Researcher: The target is a DUF7692 domain-containing protein from Natrialbaceae.

Target sequence: MRIRTDGDYAYRKDVIERAADYYGCNKTKAVTQACEDVPELVAAARQVLERDDLTAEQRQEIAETLSTRVVRFNVDSEVIVSKE

Starting antibody Fv, numbered sequentially along each heavy (HC) and light (LC) chain: VH: EVQLVESGGGLVQPDGSLRLSCAVSGYNLSSAGEHNWIRQTPGKGLEWVASVLLDDWAYYNPSVKGRITISRDGSKNTFYLQMNSLRAEDTAVYYCAKLSLGPNLGLKLVWGQGTLVTVSS VL: DIQLTQSPSSLSASVGDRVTITCRASKSIDLYGINDLNWYQQKPGRAPKLLIYAASTLESGVPSRFSGSGSGTHFTLTISSLQPEDFATYYCQQLYDPFITFGQGTKVEIK

Computed backbone of the complex, before any changes:
């Protein structure tokens, strides 16, 4: 399988190289590993936000720290990664 | 209350260097996600310059890549814009901004008040 | 890279007029129903002031005469009844892409 990295998709090269640098492995392994890790990290993040020993302020701060432009958490442990 | 305050602007000669600082308060820089520099030239619109992420990964506008470096120091609750080889077109008001998440999960920026950089002989 | 084009570049209007400003994105910015298209007001010598975020959400403290709508590539800011303090320059901005971009601005002037 090949990922297009030319033209309008040139930014993908930098993104994949960042992952490879992070994991200390080749690009194919890094992409595969990220795909395996992200759903587990999202599930874990939701469990952290569900702890009943957190204040509302702490939940908001944690939700903002965990959120990216594509995967976003709110204080109710909701996440946007798919349409409902 | 979240506040961002820019400093370090001023008059600089062409080909000179300047470091801008953004002191943040009301939150911990080390635990917040994305921080940005945005500039505005007289008579022109707003232009994003650079962003730094929680893991120190940085993005740059192609127009400034190679001359400008964004960085942060969590121990000082401050992030920086190092500008080198300055040109007349770098004359602008520079704003720092923090990416924030609204209650409906929409993204927004929290802005500083700006610091003027003038590149002139 | 997502370009934002505002229309018009400037307009003249009277107090009480309905004003509509449009912003067109070069690519869809719809992320699972969320459109991070923000609107700012700026007066000379001031930092931009957020009016609308997520295309249609009014920022706290902003008068209800401001409203936003749109999705995908076409967005509008409407001022239902222009007030004297609304003469300013207005910018759209997207946060969908890490490479943040702004519209070129729309100057609203008194007729």
């Amino acid at each position: 399988m090949r990922i297009r990295t030319d033209g309008d998709y040139a930014y993908r090269k930098d993104v994949i190289e960042r992952a490879a640098d992070y994991y200390g492995c080749n690009k194919t392994k890094a992409v595969t590993q990220a795909c395996e890790d992200v759903p587990e990290l999202v599930a874990a993040a939701r469990q952290v936000l569900e702890r009943d020993d957190l204040t509302a302020e702490q939940r908001q701060e944690i939700a903002e720290t965990l959120s990216t432009r594509v995967v976003r958490f709110n204080v109710d442990s909701e996440v946007i990664v798919s349409k409902e | 209350e979240v506040q961002l305050v820019e400093s370090g602007g001023g008059l600089v000669q062409p080909d000179g260097s300047l470091r801008l600082s953004c002191a943040v308060s009301g939150y911990n820089l080390s635990s917040a996600g994305e921080h940005n520099w945005i500039r505005q030239t007289p008579g022109k619109g707003l232009e994003w310059v650079a962003s730094v992420l929680l893991d120190d990964w940085a993005y740059y506008n192609p127009s400034v890549k190679g001359r400008i470096t964004i960085s942060r120091d969590g121990s000082k609750n401050t992030f920086y814009l190092q500008m080198n080889s300055l040109r007349a077109e770098d004359t602008a008001v520079y704003y720092c901004a923090k990416l924030s998440l609204g209650p409906n999960l929409g993204l927004k920026l929290v802005w500083g008040q700006g610091t003027l950089v003038t590149v002139s002989s | 890279d997502i370009q934002l084009t505002q229309s018009p570049s400037s307009l003249s209007a009277s107090v009480g007029d309905r004003v509509t400003i449009t912003c067109r994105a070069s690519k869809s910015i719809d992320l699972y129903g969320i459109n991070d298209l923000n609107w700012y007001q700026q007066k000379p010598g001031r930092a931009p002031k957020l009016l609308i975020y997520a295309a249609s959400t009014l920022e706290s403290g902003v008068p209800s005469r401001f409203s936003g709508s749109g999705s995908g590539t076409h967005f509008t800011l409407t001022i239902s009844s222009l007030q004297p303090e609304d003469f300013a320059t207005y910018y759209c901005q997207q946060l969908y892409d890490p490479f943040i971009t702004f519209g070129q601005g729309t100057k609203v002037e008194i007729k």

Modeller: All structures and binding changes here are computed predictions, unconfirmed by measurement.

Researcher: What does HC L105P/LC L95F do?

Modeller: Computed binding goes up, making this the running best. In CDR-H3, HC Pro105 keeps leucine's backbone hydrogen bond and packing with target Arg72 but leaves Phe73 and Asn74. LC Phe95 loses a backbone hydrogen bond to target Arg69. The antibody shifts, bringing HC Tyr59 against target Val15 and LC Pro98 against target Tyr11. That new seating may explain the gain, though neither edit is isolated.

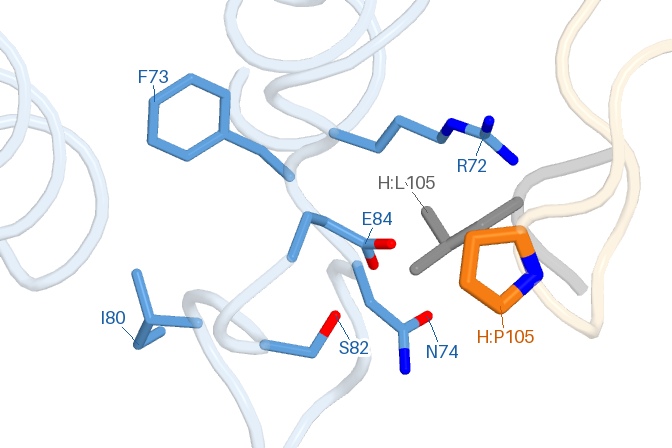
HC L105P, old side chain gray and new orange, with target Arg72, Phe73 and Asn74 among the residues in blue. Here and below, any dashes link polar atoms that lie close in one sampled model; a bond that most other predictions lack is treated as absent in the text.

Researcher: And HC G106S/LC Y32F/LC F95L?

Modeller: This candidate scores far below the running best. LC Leu95 regains its backbone bond to target Arg69, but LC Phe32 loses tyrosine's packing against target Glu84. HC Trp57 and Tyr59 also slip off target Asp14 and Val15, which may matter more.

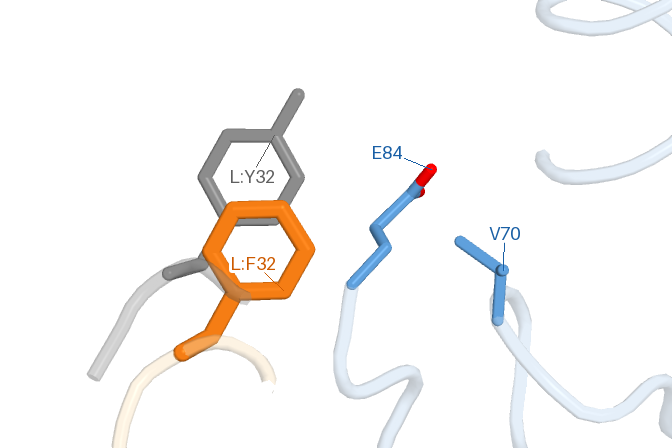
LC Y32F with target Val70 and Glu84.

Researcher: What about HC S51D/D55I/P103R?

Modeller: Computed binding goes down. In CDR-H2, HC Asp51 gains a salt bridge to target Arg69, while nonpolar HC Ile55 gives up the one to target Arg18. HC Arg103 finds no stable partner. The new bridge apparently cannot offset the other changes.

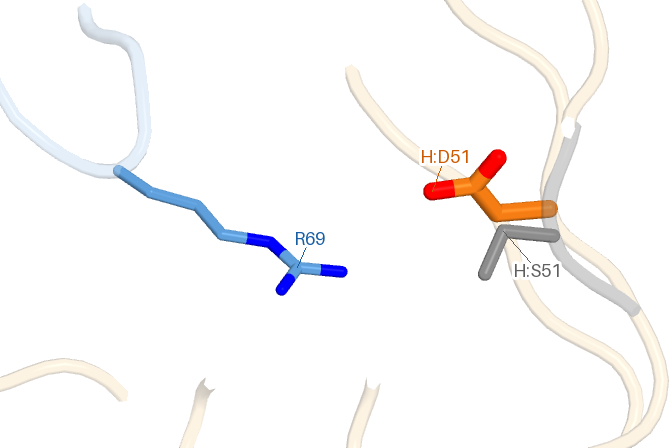
HC S51D with target Arg69.

Researcher: How does HC W57Y/HC L99D/LC I34N fare?

Modeller: It is predicted to be strongly deleterious. HC Trp57 lies against target Asp14 and Arg18, whereas the other replaced residues only graze the target. A smaller ring may cost packing, but the candidate cannot be placed reliably, so its contacts are unknown.

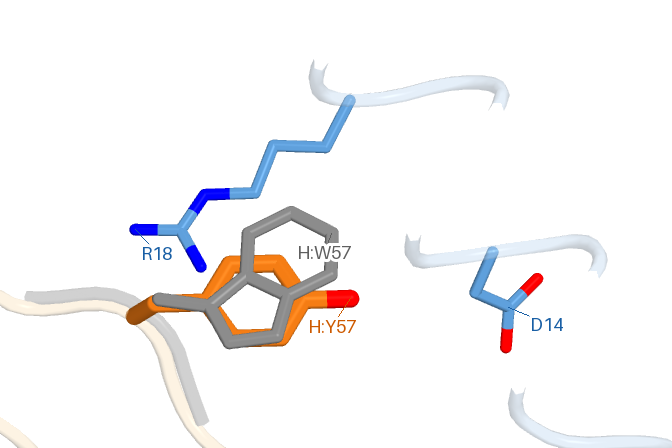
HC W57Y laid onto the earlier design's pose, with target Asp14 and Arg18.

Researcher: And LC Y32R/D36Y/D97I?

Modeller: Computed binding goes down sharply, and no dependable arrangement emerges. Tyrosine cannot reproduce the salt bridge from LC Asp36 in CDR-L1 to target Arg72. Removing acids while adding arginine may also suit this basic patch poorly.

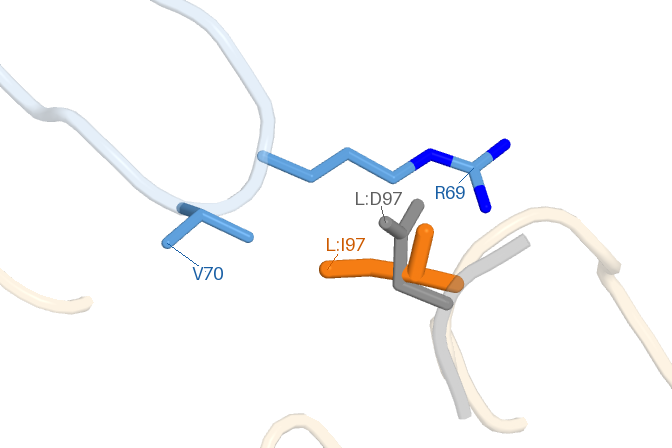
LC D97I with target Arg69 and Val70.

Researcher: What happens with LC Y32R/P98I?

Modeller: It scores below the running best. LC Arg32 still rests against target Glu84, and LC Ile98 preserves proline's packing with target Tyr11 and backbone bond to target Arg69. The contacts do not explain the decline.

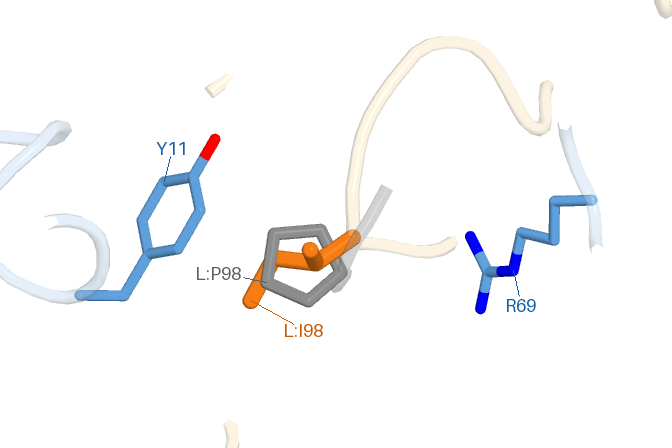
LC P98I with target Tyr11 and Arg69.

Researcher: How about HC L107P/LC L31I/LC P98R?

Modeller: The combination is predicted to be deleterious. HC Pro107 retains target Arg72 but loses Arg69, LC residue 31 moves from target Val70 to Lys83, and LC Arg98 keeps proline's contacts. LC Phe99 also loses its backbone bond to target Arg69, suggesting a looser hold on that arginine.

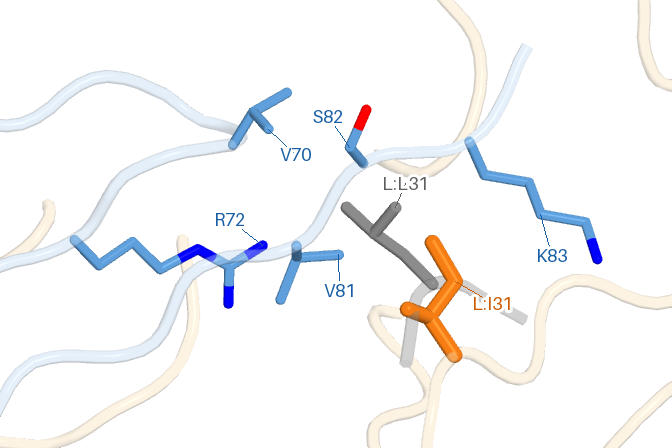
LC L31I with target Val70, Arg72 and Lys83.

Researcher: And HC S31R/HC D55T/LC I34K?

Modeller: This candidate scores above the running best and replaces it. In CDR-H1, HC Arg31 keeps serine's backbone bond to target Thr65, and its long, positive side chain adds a salt bridge to target Glu61. HC Thr55 exchanges a salt bridge with target Arg18 for a hydrogen bond, while LC residue 34 stays peripheral. The added bridge is a plausible cause, though the edits come together.

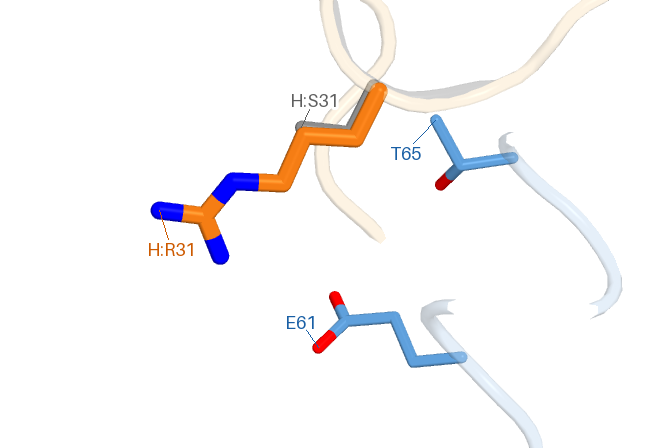
HC S31R with target Glu61 and Thr65.

Researcher: What does HC R31K/LC K27V/LC D97G do?

Modeller: Computed binding goes down. HC Lys31 stays positive yet loses the bridge to target Glu61. LC Val27 drops lysine's bridge to target Asp8 and hydrogen bond to target Tyr9. LC Asp97 bridges to target Arg69 in the running best, whereas glycine offers only a backbone bond. Any of these losses could contribute.

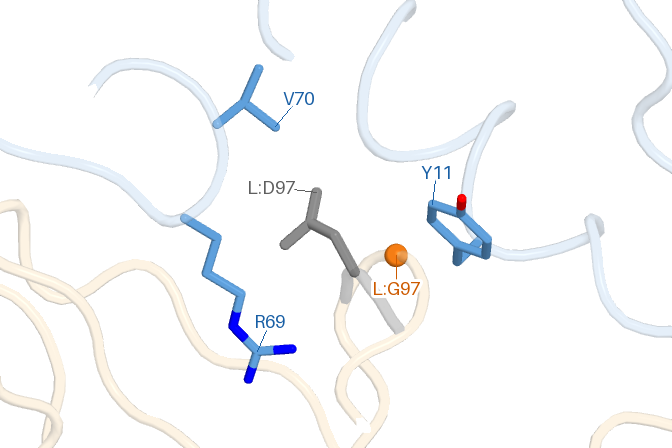
LC D97G with target Tyr11, Arg69 and Val70.

Researcher: What about HC R31V/T55W/G106D?

Modeller: It scores below the running best. HC Val31 keeps the backbone bond to target Thr65 but cannot pair with target Glu61. Bulky HC Trp55 loses the hydrogen bond to target Arg18, and HC Asp106 merely brushes target Arg72. The lost polar contacts seem to go uncompensated.

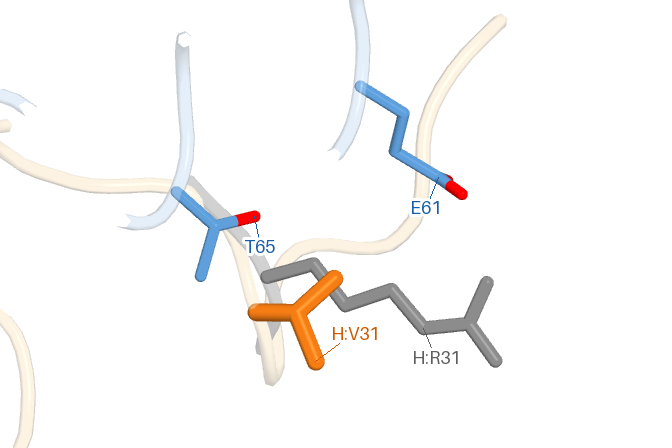
HC R31V with target Glu61 and Thr65.

Researcher: And HC L107D/LC K27F/LC I100V?

Modeller: These edits are predicted to be strongly deleterious. HC Asp107 bridges to target Arg72 but sacrifices leucine's packing against it and target Arg69, which the shorter LC Val100 now scarcely reaches. LC Phe27 leans on target Asp8 without lysine's charge pairing, and the antibody shifts. Nonpolar cover for these arginines may be worth more than another acid.

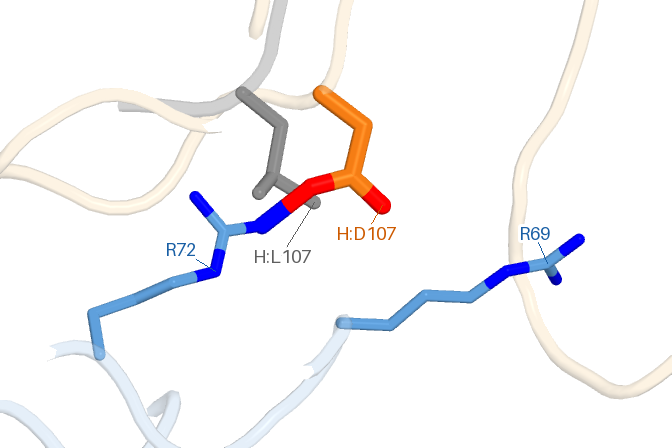
HC L107D with target Arg69 and Arg72.

Researcher: How does HC W57D/HC Y59W/LC D36W fare?

Modeller: It scores far below the running best, with a placement too uncertain to interpret. The edits replace the HC rings lying on target Asp14, Val15 and Arg18, along with the LC acid paired with target Arg72. Disturbing either patch could be responsible.

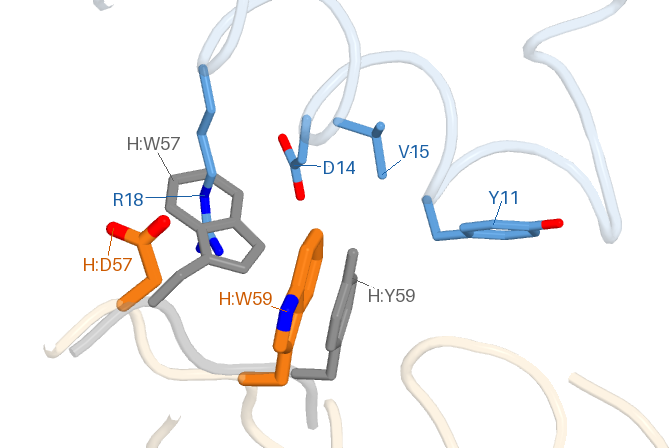
HC W57D/Y59W with target Tyr11, Asp14, Val15 and Arg18.

Researcher: What happens with HC L54Y/HC S100G/LC D97F?

Modeller: Computed binding goes down steeply. HC Tyr54 gains packing and a hydrogen bond with the backbone of target Thr65, while HC Gly100 loses only a marginal contact. LC Phe97 still lies against target Arg69 but cannot form a salt bridge, and HC Thr55 loses its bond to target Arg18. Those losses may outweigh the gains.

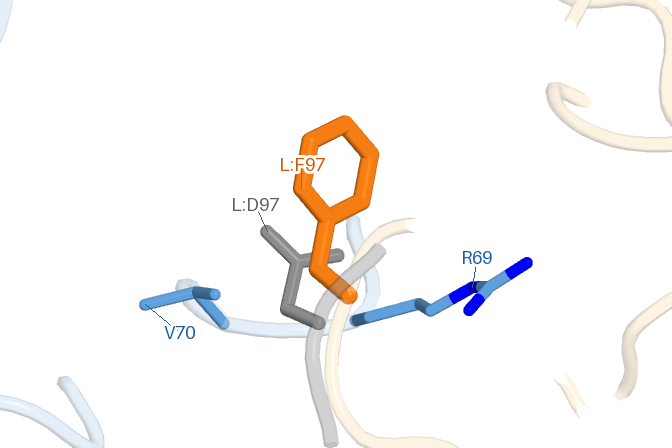
LC D97F with target Arg69 and Val70.

Researcher: And HC E34M/HC Y59W/LC P98I?

Modeller: The candidate scores far below the running best, and its modelled position is unreliable. Neutral methionine cannot replace the salt bridge from HC Glu34 to target Arg69. That is a plausible cost, although the other edits also alter residues facing target Val15 and Tyr11.

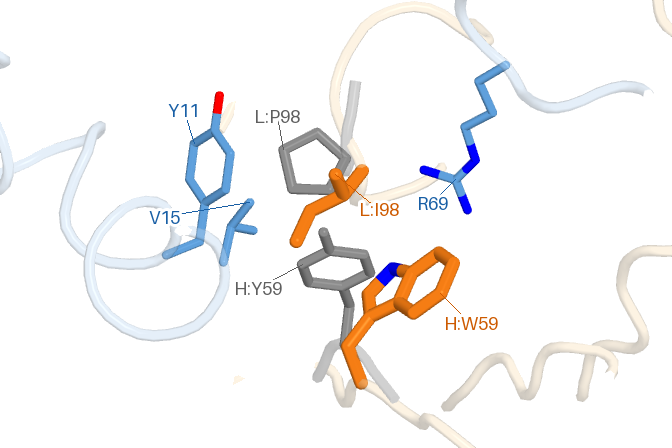
HC Y59W/LC P98I with target Tyr11, Val15 and Arg69.

Researcher: What about HC S100H/LC D97Y?

Modeller: The pair is predicted to be deleterious. HC His100, like serine, hardly meets target Glu64. LC Tyr97 gives up aspartate's packing and salt bridge with target Arg69, again suggesting that an acid suits this CDR-L3 position.

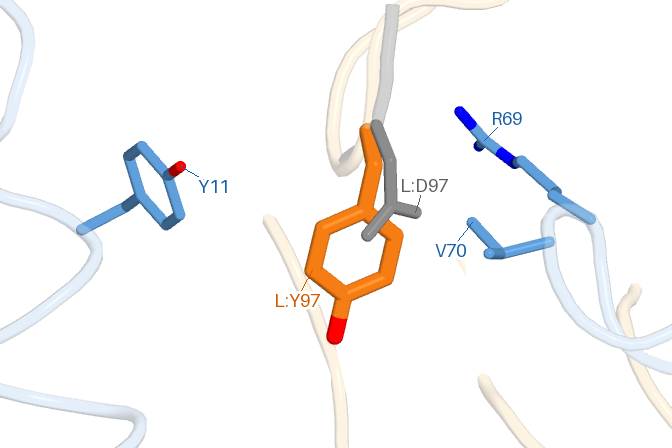
LC D97Y with target Tyr11, Arg69 and Val70.

Researcher: How about LC D36P/Y96I?

Modeller: Computed binding goes down greatly. LC Pro36 loses the salt bridge to target Arg72, and HC Leu101 also comes away from that arginine. LC Ile96 loses only a glancing contact with target Arg69. The missing acid is the likelier cause, though either edit could reshape its loop.

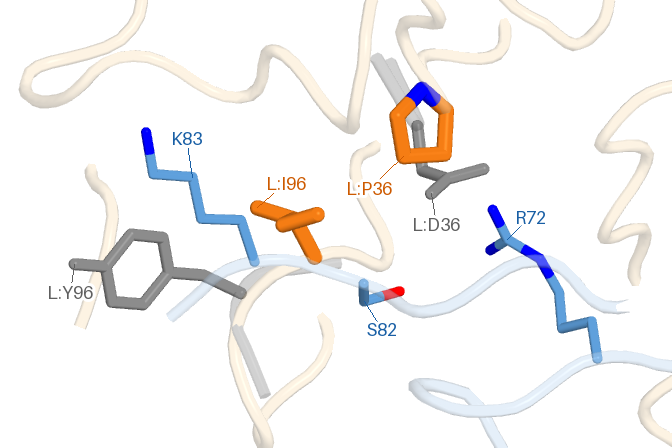
LC D36P/Y96I with target Arg72, Ser82 and Lys83.

Researcher: Which design is best overall?

Modeller: The one carrying HC S31R/D55T/L105P and LC I34K/L95F. It scores far above the start, with moderate confidence in its predicted interface.

Final sequence: VH: EVQLVESGGGLVQPDGSLRLSCAVSGYNLSRAGEHNWIRQTPGKGLEWVASVLLTDWAYYNPSVKGRITISRDGSKNTFYLQMNSLRAEDTAVYYCAKLSLGPNPGLKLVWGQGTLVTVSS VL: DIQLTQSPSSLSASVGDRVTITCRASKSIDLYGKNDLNWYQQKPGRAPKLLIYAASTLESGVPSRFSGSGSGTHFTLTISSLQPEDFATYYCQQFYDPFITFGQGTKVEIK

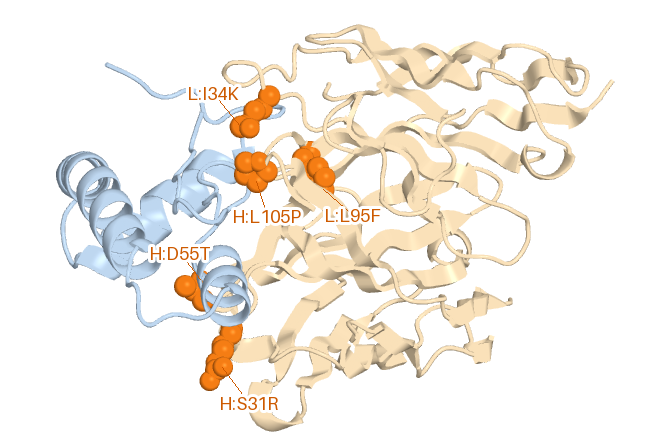
The final complex, target pale blue and binder pale orange, with side chains that differ from the start as orange spheres.

Researcher: What does this target want from a binder?

Modeller: The predictions favor surrounding the target's loop residues Arg69 and Arg72 with both acids and nonpolar side chains. HC Glu34, LC Asp36 and LC Asp97 supply the charge. HC Leu101, Pro105 and Leu107, with LC Phe95 and Ile100, supply the packing, while LC Pro98 and Phe99 make backbone bonds to target Arg69 and cover target Tyr11.

Along the target's helices, they favor aromatic HC Trp57 and Tyr59 over target Asp14, Val15 and Arg18, and a small polar residue at HC position 55. Target acids suit positive partners: HC Arg31 for Glu61, HC Lys98 for Glu64, HC Lys65 for Asp14 and LC Lys27 for Asp8.

Because every candidate combines edits, these preferences are inferences. The predictions argue against removing the arginine-facing acids, placing large hydrophobic residues at HC position 55, or trading established packing for an extra salt bridge.